A tryptophan on one of the target's helices, with methionines on the next turns, is the landmark of this binding site. The target is an LTXXQ motif family protein from unclassified Candidatus Kentron, and the sequence may represent one domain of it.

Target sequence: MGCCGMGLGADIPQSLQVPGLSDEQRKKIYDILDKLRRNHWELMGKNMDYSAELRDLYRAERLDAKAIGAVYGKIFDIKRQMIESGIEAKQKAMDLLTDEQRKQLRSYGKRG

Starting binder: DSHFSISQMIEWLEEFLEFIKEQRKRVKNPDVKKFLKKLEDEAEKLLKKLQDEKDDKGDDGDDDDPDLQKQFMRFAPKNYDIVLLIAIIDQ

All structures here are computer models, and all binding outcomes are predictions from them, not measurements.

The binder is a 91-residue minibinder with three helices. Its first helix meets the target's tryptophan, W41, along with M44 and M48. Its third runs from W41 past target R37, L36 and L33 toward K90 and L105, while its second lies near target P13 and L16. Each trial modifies the running best, initially the starting binder.

## Trial 1: Positions 12, 19 and 76

The substitutions are W to V at position 12 and F to M at position 19, in the first helix, and A to I at position 76, in the third. Together they raise predicted affinity greatly.

Binder W12 lay against target W41, M44 and M48, whereas the smaller V12 touches only W41. Binder I76 meets W41 as the alanine did, but offers more nonpolar surface. Position 19 has no consistent contact before or after. The binder shifts, bringing its E15 against target M44. Redistributing bulk around W41 may improve the fit, though no substitution is tested alone. This variant becomes the running best.

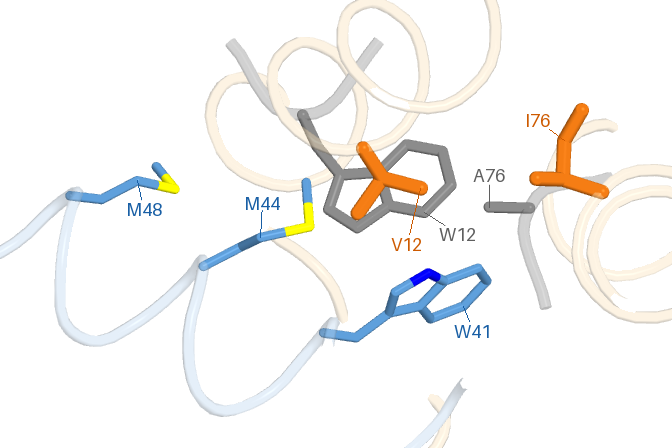
W to V at position 12 and A to I at position 76 beside target W41, M44 and M48, with old side chains gray, new ones orange and target residues blue. Here and below, any dashes link polar atoms that lie close in one sampled model; the text follows the consensus of the predictions, so the two can differ.

## Trial 2: Position 15

The substitution is E to V at position 15, in the first helix. By the model's reckoning, this variant binds about as well as the running best.

Valine touches target M44 as glutamate did, and binder Y80 also gains contact with M44. A nonpolar side chain suits a methionine neighbor, but brings no clear advantage here. The substitution is not kept.

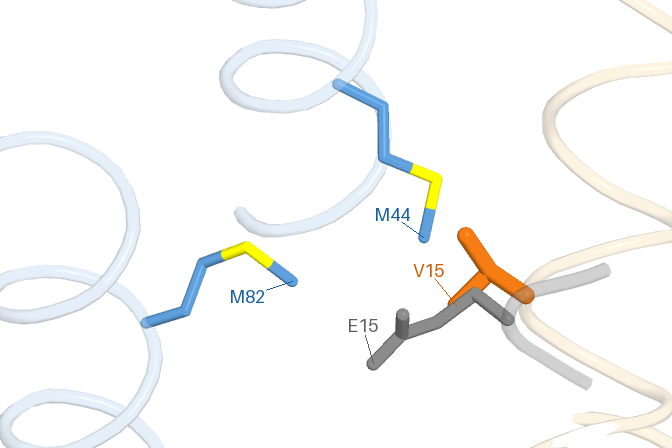
E to V at position 15, with target M44 and M82.

## Trial 3: Positions 11 and 89

This trial pairs E to D at position 11, in the first helix, with I to L at position 89, in the third. The combination is predicted to be favorable for binding.

Binder E11 rested against target M48, while the shorter D11 forms a salt bridge with target R55. Binder I89 lay against target L105 and Y108, while L89 grazes L16, I29, M94 and L105. The binder shifts again, and its E15 and E18 both pair with target K79. Better charge pairing may explain the gain, but the substitutions cannot be credited separately. Both enter the running best.

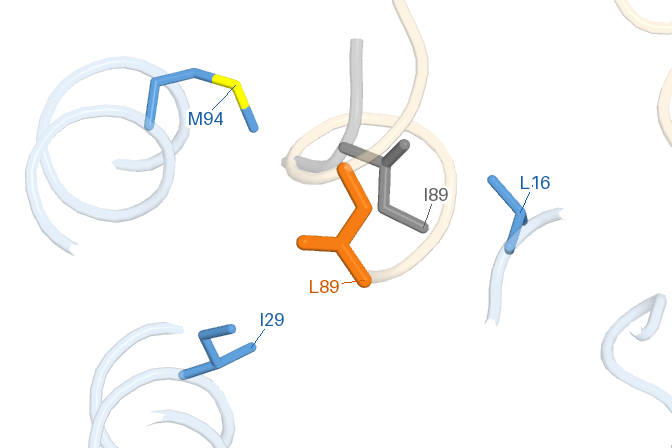
I to L at position 89 near target L16, I29 and M94, with the old binder superimposed on the new pose.

## Trial 4: Positions 59 and 61

Both substitutions lie in the binder's long acidic loop: D to G at position 59 and G to E at position 61. They leave predicted affinity about unchanged.

Neither original residue holds on to the target. Binder E61 now forms a salt bridge with target R55, but an ion pair from a presumably mobile loop may be worth little. Neither substitution is kept.

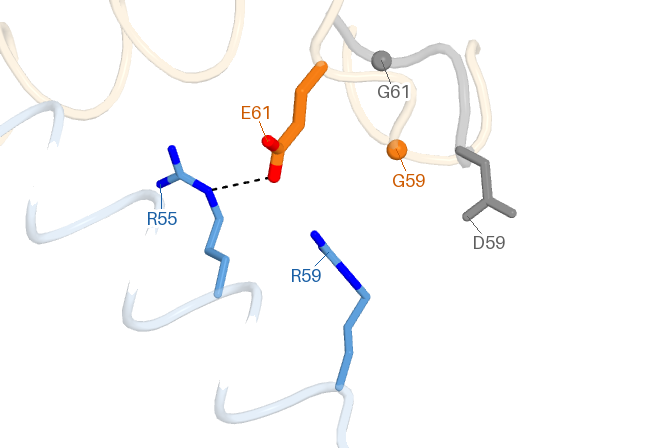
D to G at position 59 and G to E at position 61 with target R55 and R59, the old binder superimposed on the new pose.

## Trial 5: Positions 26 and 30

The substitutions are R to I at position 26, in the first helix, and P to M at position 30, in the second. The model rates this variant about level with the running best.

Neither position touches the target consistently, before or after, so the new nonpolar side chains apparently find nothing to bury against. The running best stands.

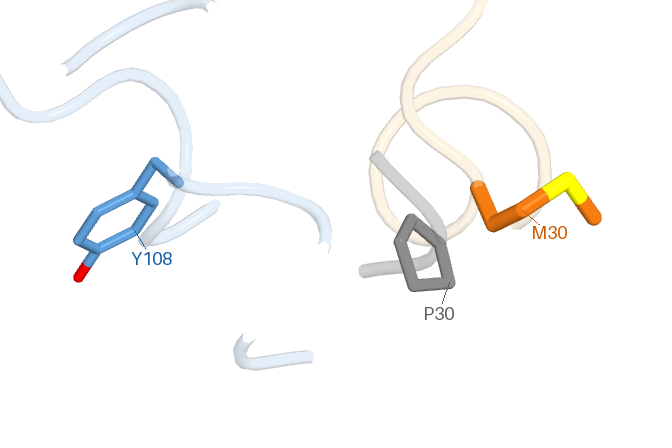
P to M at position 30, with target Y108.

## Trial 6: Positions 8 and 35

Here Q to M at position 8, in the first helix, accompanies F to W at position 35, in the second. The pair is unfavorable for predicted binding.

Binder position 8 still touches target M48, and position 35 still touches target P13. These unchanged contacts do not explain the loss or show which substitution causes it. Both are dropped.

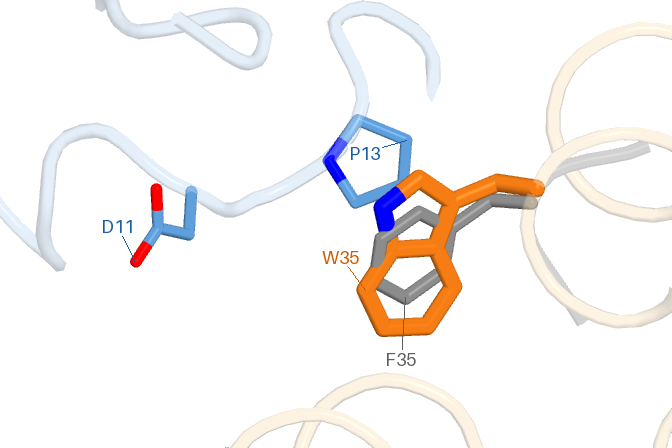
F to W at position 35, with target D11 and P13.

## Trial 7: Positions 2 and 84

The substitutions are S to Y at position 2, in the opening loop, and L to E at position 84, in the third helix. They lower predicted affinity sharply.

The model can no longer place the binder with confidence. Binder S2 had no regular partner, whereas L84 sat against target L33, L36 and R37. Putting a carboxylate beside those leucines is the likelier cause, although the two changes are not separated. Neither is kept.

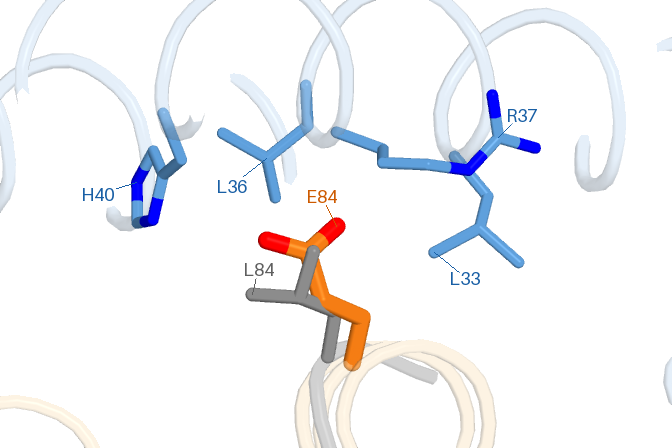
L to E at position 84 with target L33, L36, R37 and H40, the variant superimposed on the earlier pose.

## Trial 8: Position 85

The substitution is L to M at position 85, in the third helix. In the model, the variant is about as good a binder as the running best.

Leucine touches target I12, while methionine reaches target I29 and Y30 instead. One hydrophobic contact seems to stand in for another, and leucine stays.

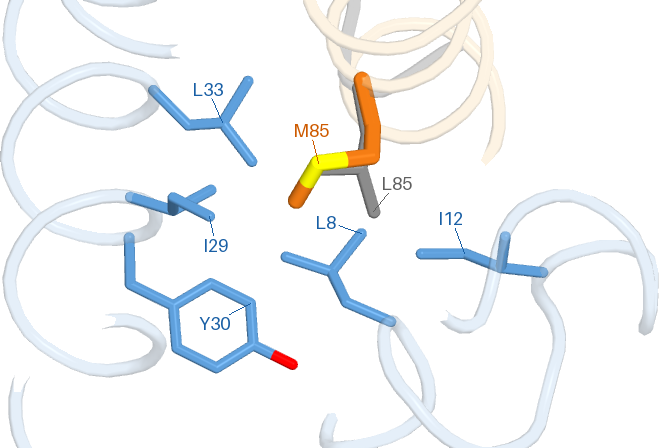
L to M at position 85, with target L8, I12, I29, Y30 and L33.

## Trial 9: Positions 11, 80 and 89

This trial combines D to Q at position 11, in the first helix, with Y to T at position 80 and Y in place of L at position 89, both in the third. The set is predicted to be strongly unfavorable for binding.

Uncharged binder Q11 gives up the salt bridge with target R55 and lies against M48. Binder Y80 hydrogen-bonded to target H40 and touched H40, W41 and M44, whereas the short T80 meets only R37. Binder Y89 touches target L105. The pose shifts, and binder E15 loses its pairing with target K79. Any of these changes could contribute, and the running best stands.

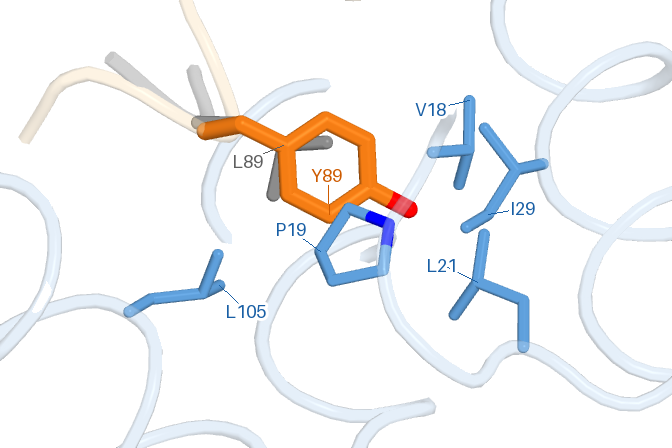
L to Y at position 89 with target V18, P19, L21, I29 and L105, the old binder superimposed on the new pose.

## Trial 10: Position 54

The substitution is K to E at position 54, in the second helix. Its effect on predicted affinity is negligible.

Binder K54 sits near the like charge of target R55. Glutamate removes that proximity but finds no lasting partner, suggesting that the repulsion costs little. Lysine stays.

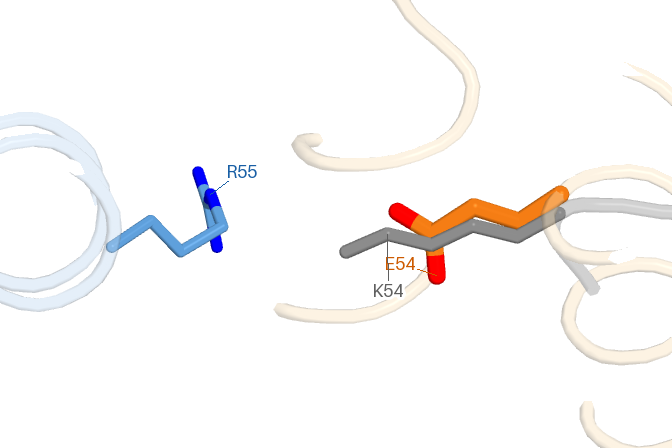
K to E at position 54, with target R55.

## Trial 11: Positions 12, 59 and 89

The substitutions are V to F at position 12 in the first helix, D to G at position 59 in the long loop, and L to F at position 89 in the third helix. By the model's reckoning, this variant is a weaker binder than the running best.

Binder F12 touches target W41, M44 and M48, as V12 does in the current pose, and position 59 stays out of contact. Binder F89 presses more fully on target L16, I29, M94 and L105 and adds A93. However, binder I88 loses target A89, and binder D90 loses its backbone hydrogen bond to target K90. The added bulk may displace neighboring residues, though neither ring is tested alone. None of the substitutions is kept.

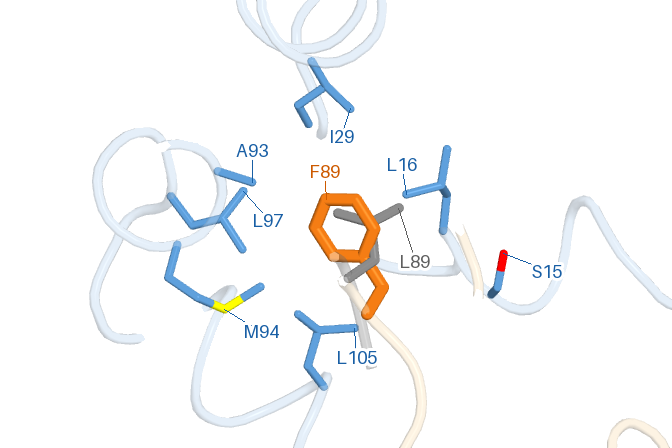
L to F at position 89, with target S15, L16, I29, A93, M94, L97 and L105.

## Trial 12: Positions 18 and 32

Here E to D at position 18, in the first helix, accompanies V to Y at position 32, in the second. The pair is roughly neutral for predicted binding.

The shorter binder D18 loses the salt bridge and only brushes target K79. Binder Y32 retains valine's contacts with target P13 and L16 and hydrogen-bonds to target S15, while binder N29 loses its own bond to that serine. Gains and losses may cancel, and the running best stands.

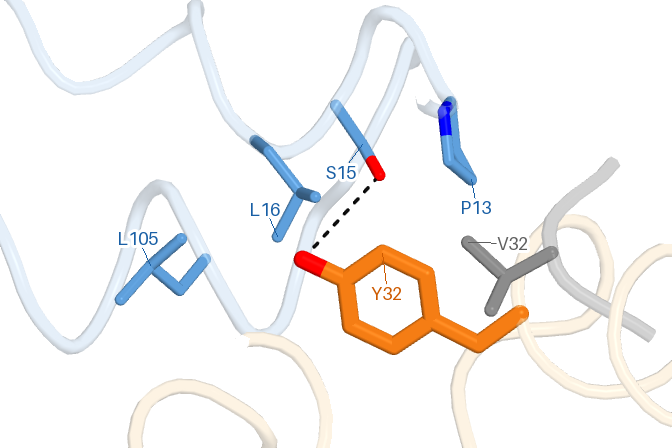
V to Y at position 32, with target P13, S15, L16 and L105.

## Trial 13: Position 2

The substitution is S to P at position 2, in the opening loop. It keeps predicted affinity about the same.

Neither side chain engages the target consistently. This tolerance supports, without proving, the inference that position 84 caused the loss in trial 7. Serine stays.

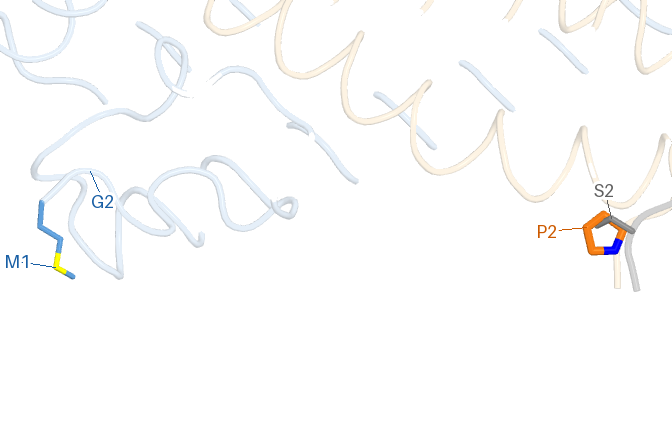
S to P at position 2, with target M1 and G2.

## Trial 14: Position 84

The substitution is L to F at position 84, in the third helix. The model makes this variant a much weaker binder than the running best.

Phenylalanine keeps contact with target L36 but trades L33 and R37 for H40. Farther away, binder D11 and E18 lose their salt bridges with target R55 and K79. Taken with trial 7, this suggests that the site needs leucine's shape as well as its nonpolar character. Leucine stays.

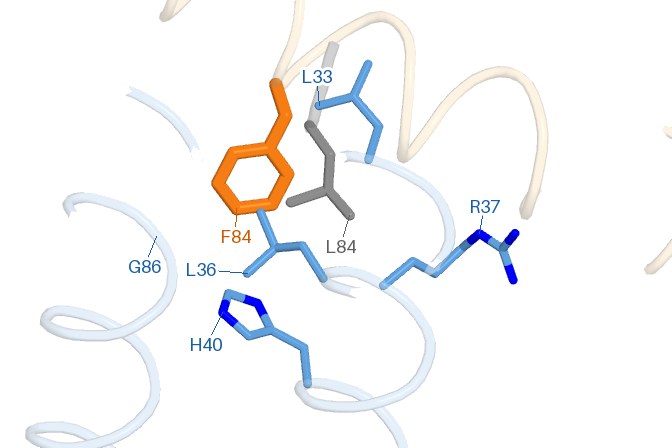
L to F at position 84, with target L33, L36, R37, H40 and G86.

## Trial 15: Position 88

The substitution is I to T at position 88, in the third helix. It is predicted to be unfavorable for binding.

Isoleucine lies against target A89 and K90. Threonine touches target L33 instead, and binder L84 loses that contact. A smaller, more polar side chain probably fills this largely nonpolar site less well, and it is dropped.

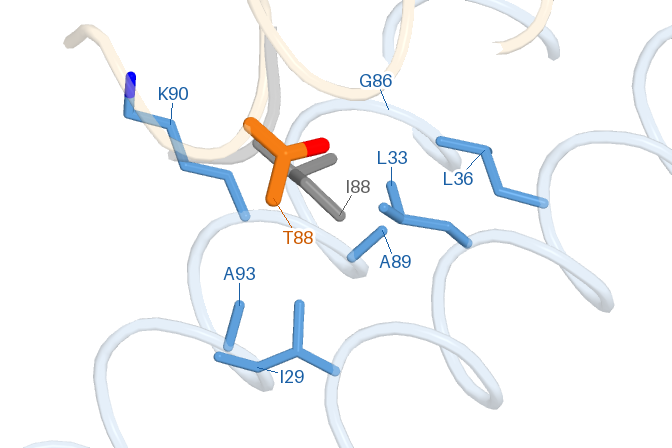
I to T at position 88, with target I29, L33, L36, G86, A89, K90 and A93.

## Trial 16: Position 88

The substitution is I to Q at position 88. It lowers predicted affinity greatly.

Where isoleucine met target A89 and K90, glutamine leaves the model without a reliable arrangement of the complex. Both polar replacements lose ground, which suggests that this position needs hydrocarbon and that an amide is especially hard to bury. Isoleucine stays.

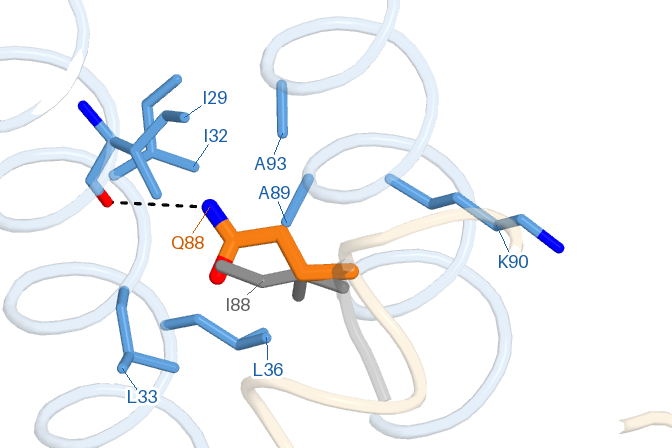
I to Q at position 88, with target I29, I32, L33, L36, A89, K90 and A93.

## Trial 17: Position 91

The substitution is Q to E at position 91, the binder's last residue. The modeled variant binds about as well as the running best.

Glutamine touches target L105 and R106. Glutamate retains only R106 and forms no salt bridge with it, so the added charge appears to earn nothing. It is not kept.

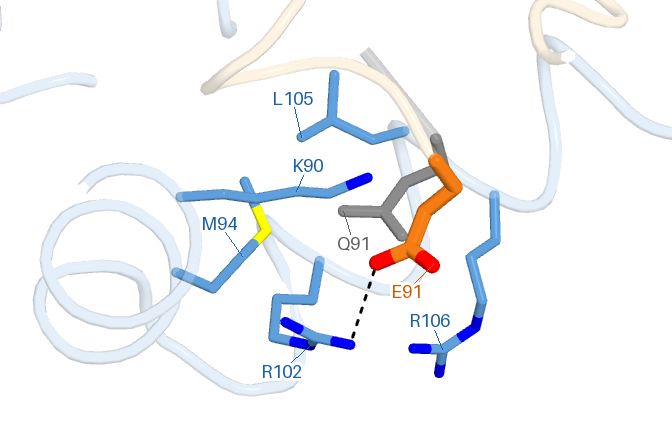
Q to E at position 91, with target K90, M94, R102, L105 and R106.

## Trial 18: Position 15

The substitution is E to V at position 15, as in trial 2, but now on a binder carrying D11 and L89. It is favorable for predicted binding.

In this pose, binder E15 touches target M44 and M82 and pairs with K79. Valine surrenders the salt bridge but keeps both methionines. Binder M19 and L84 gain contact with target H40, and binder K28 with target Y108. The shift in trial 3 may have put position 15 in more hydrophobic surroundings, which would explain why the same substitution was neutral earlier. This variant becomes the running best.

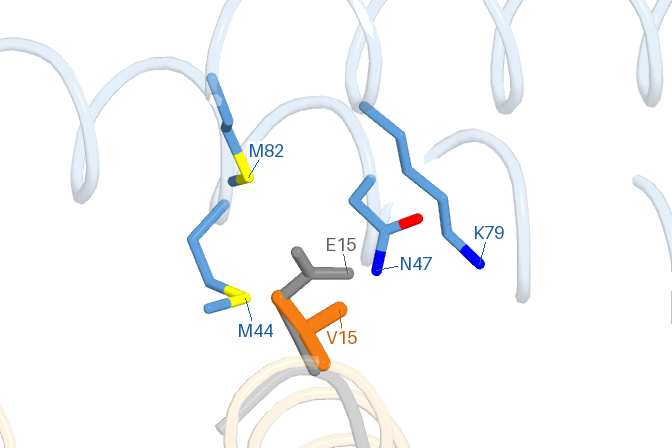
E to V at position 15, with target M44, N47, K79 and M82.

## What the target asks of a binder

The best design overall comes from trial 18 and carries D11, V12, V15, M19, I76 and L89. Its interface is modeled with confidence, and it is predicted to bind far better than the starting binder.

Final binder: DSHFSISQMIDVLEVFLEMIKEQRKRVKNPDVKKFLKKLEDEAEKLLKKLQDEKDDKGDDGDDDDPDLQKQFMRFIPKNYDIVLLIAILDQ

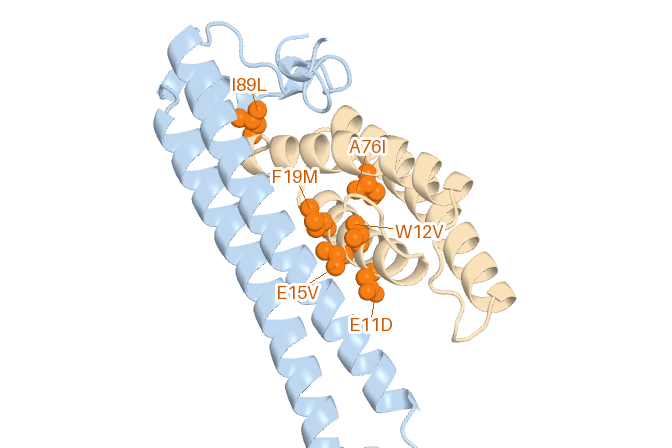
The whole final complex, with the target pale blue, the binder pale orange and side chains that differ from the start as orange spheres.

The predictions most clearly favor aliphatic side chains on the binder's third helix: leucine at position 84, against target L33, L36, R37 and H40, and isoleucine at position 88, against target A89, K90 and A93. Position 85 accepts leucine or methionine.

Around target W41 and the methionines M44, M48 and M82, they favor branched nonpolar residues: binder V12, I76 and, in the final pose, V15. The favored design also has binder Y80 hydrogen-bonded to target H40, binder L89 against target I29, and binder D11 and E18 paired with target R55 and K79. Of these, only position 15 is tested alone.

The predictions argue against polar residues at position 88 and against an aromatic ring, or probably a charge, at position 84. Rings at positions 12 and 89 also appear only in designs predicted to bind less well, though always alongside other changes. Extra negative charge at positions 54, 61 or 91 brings no predicted benefit.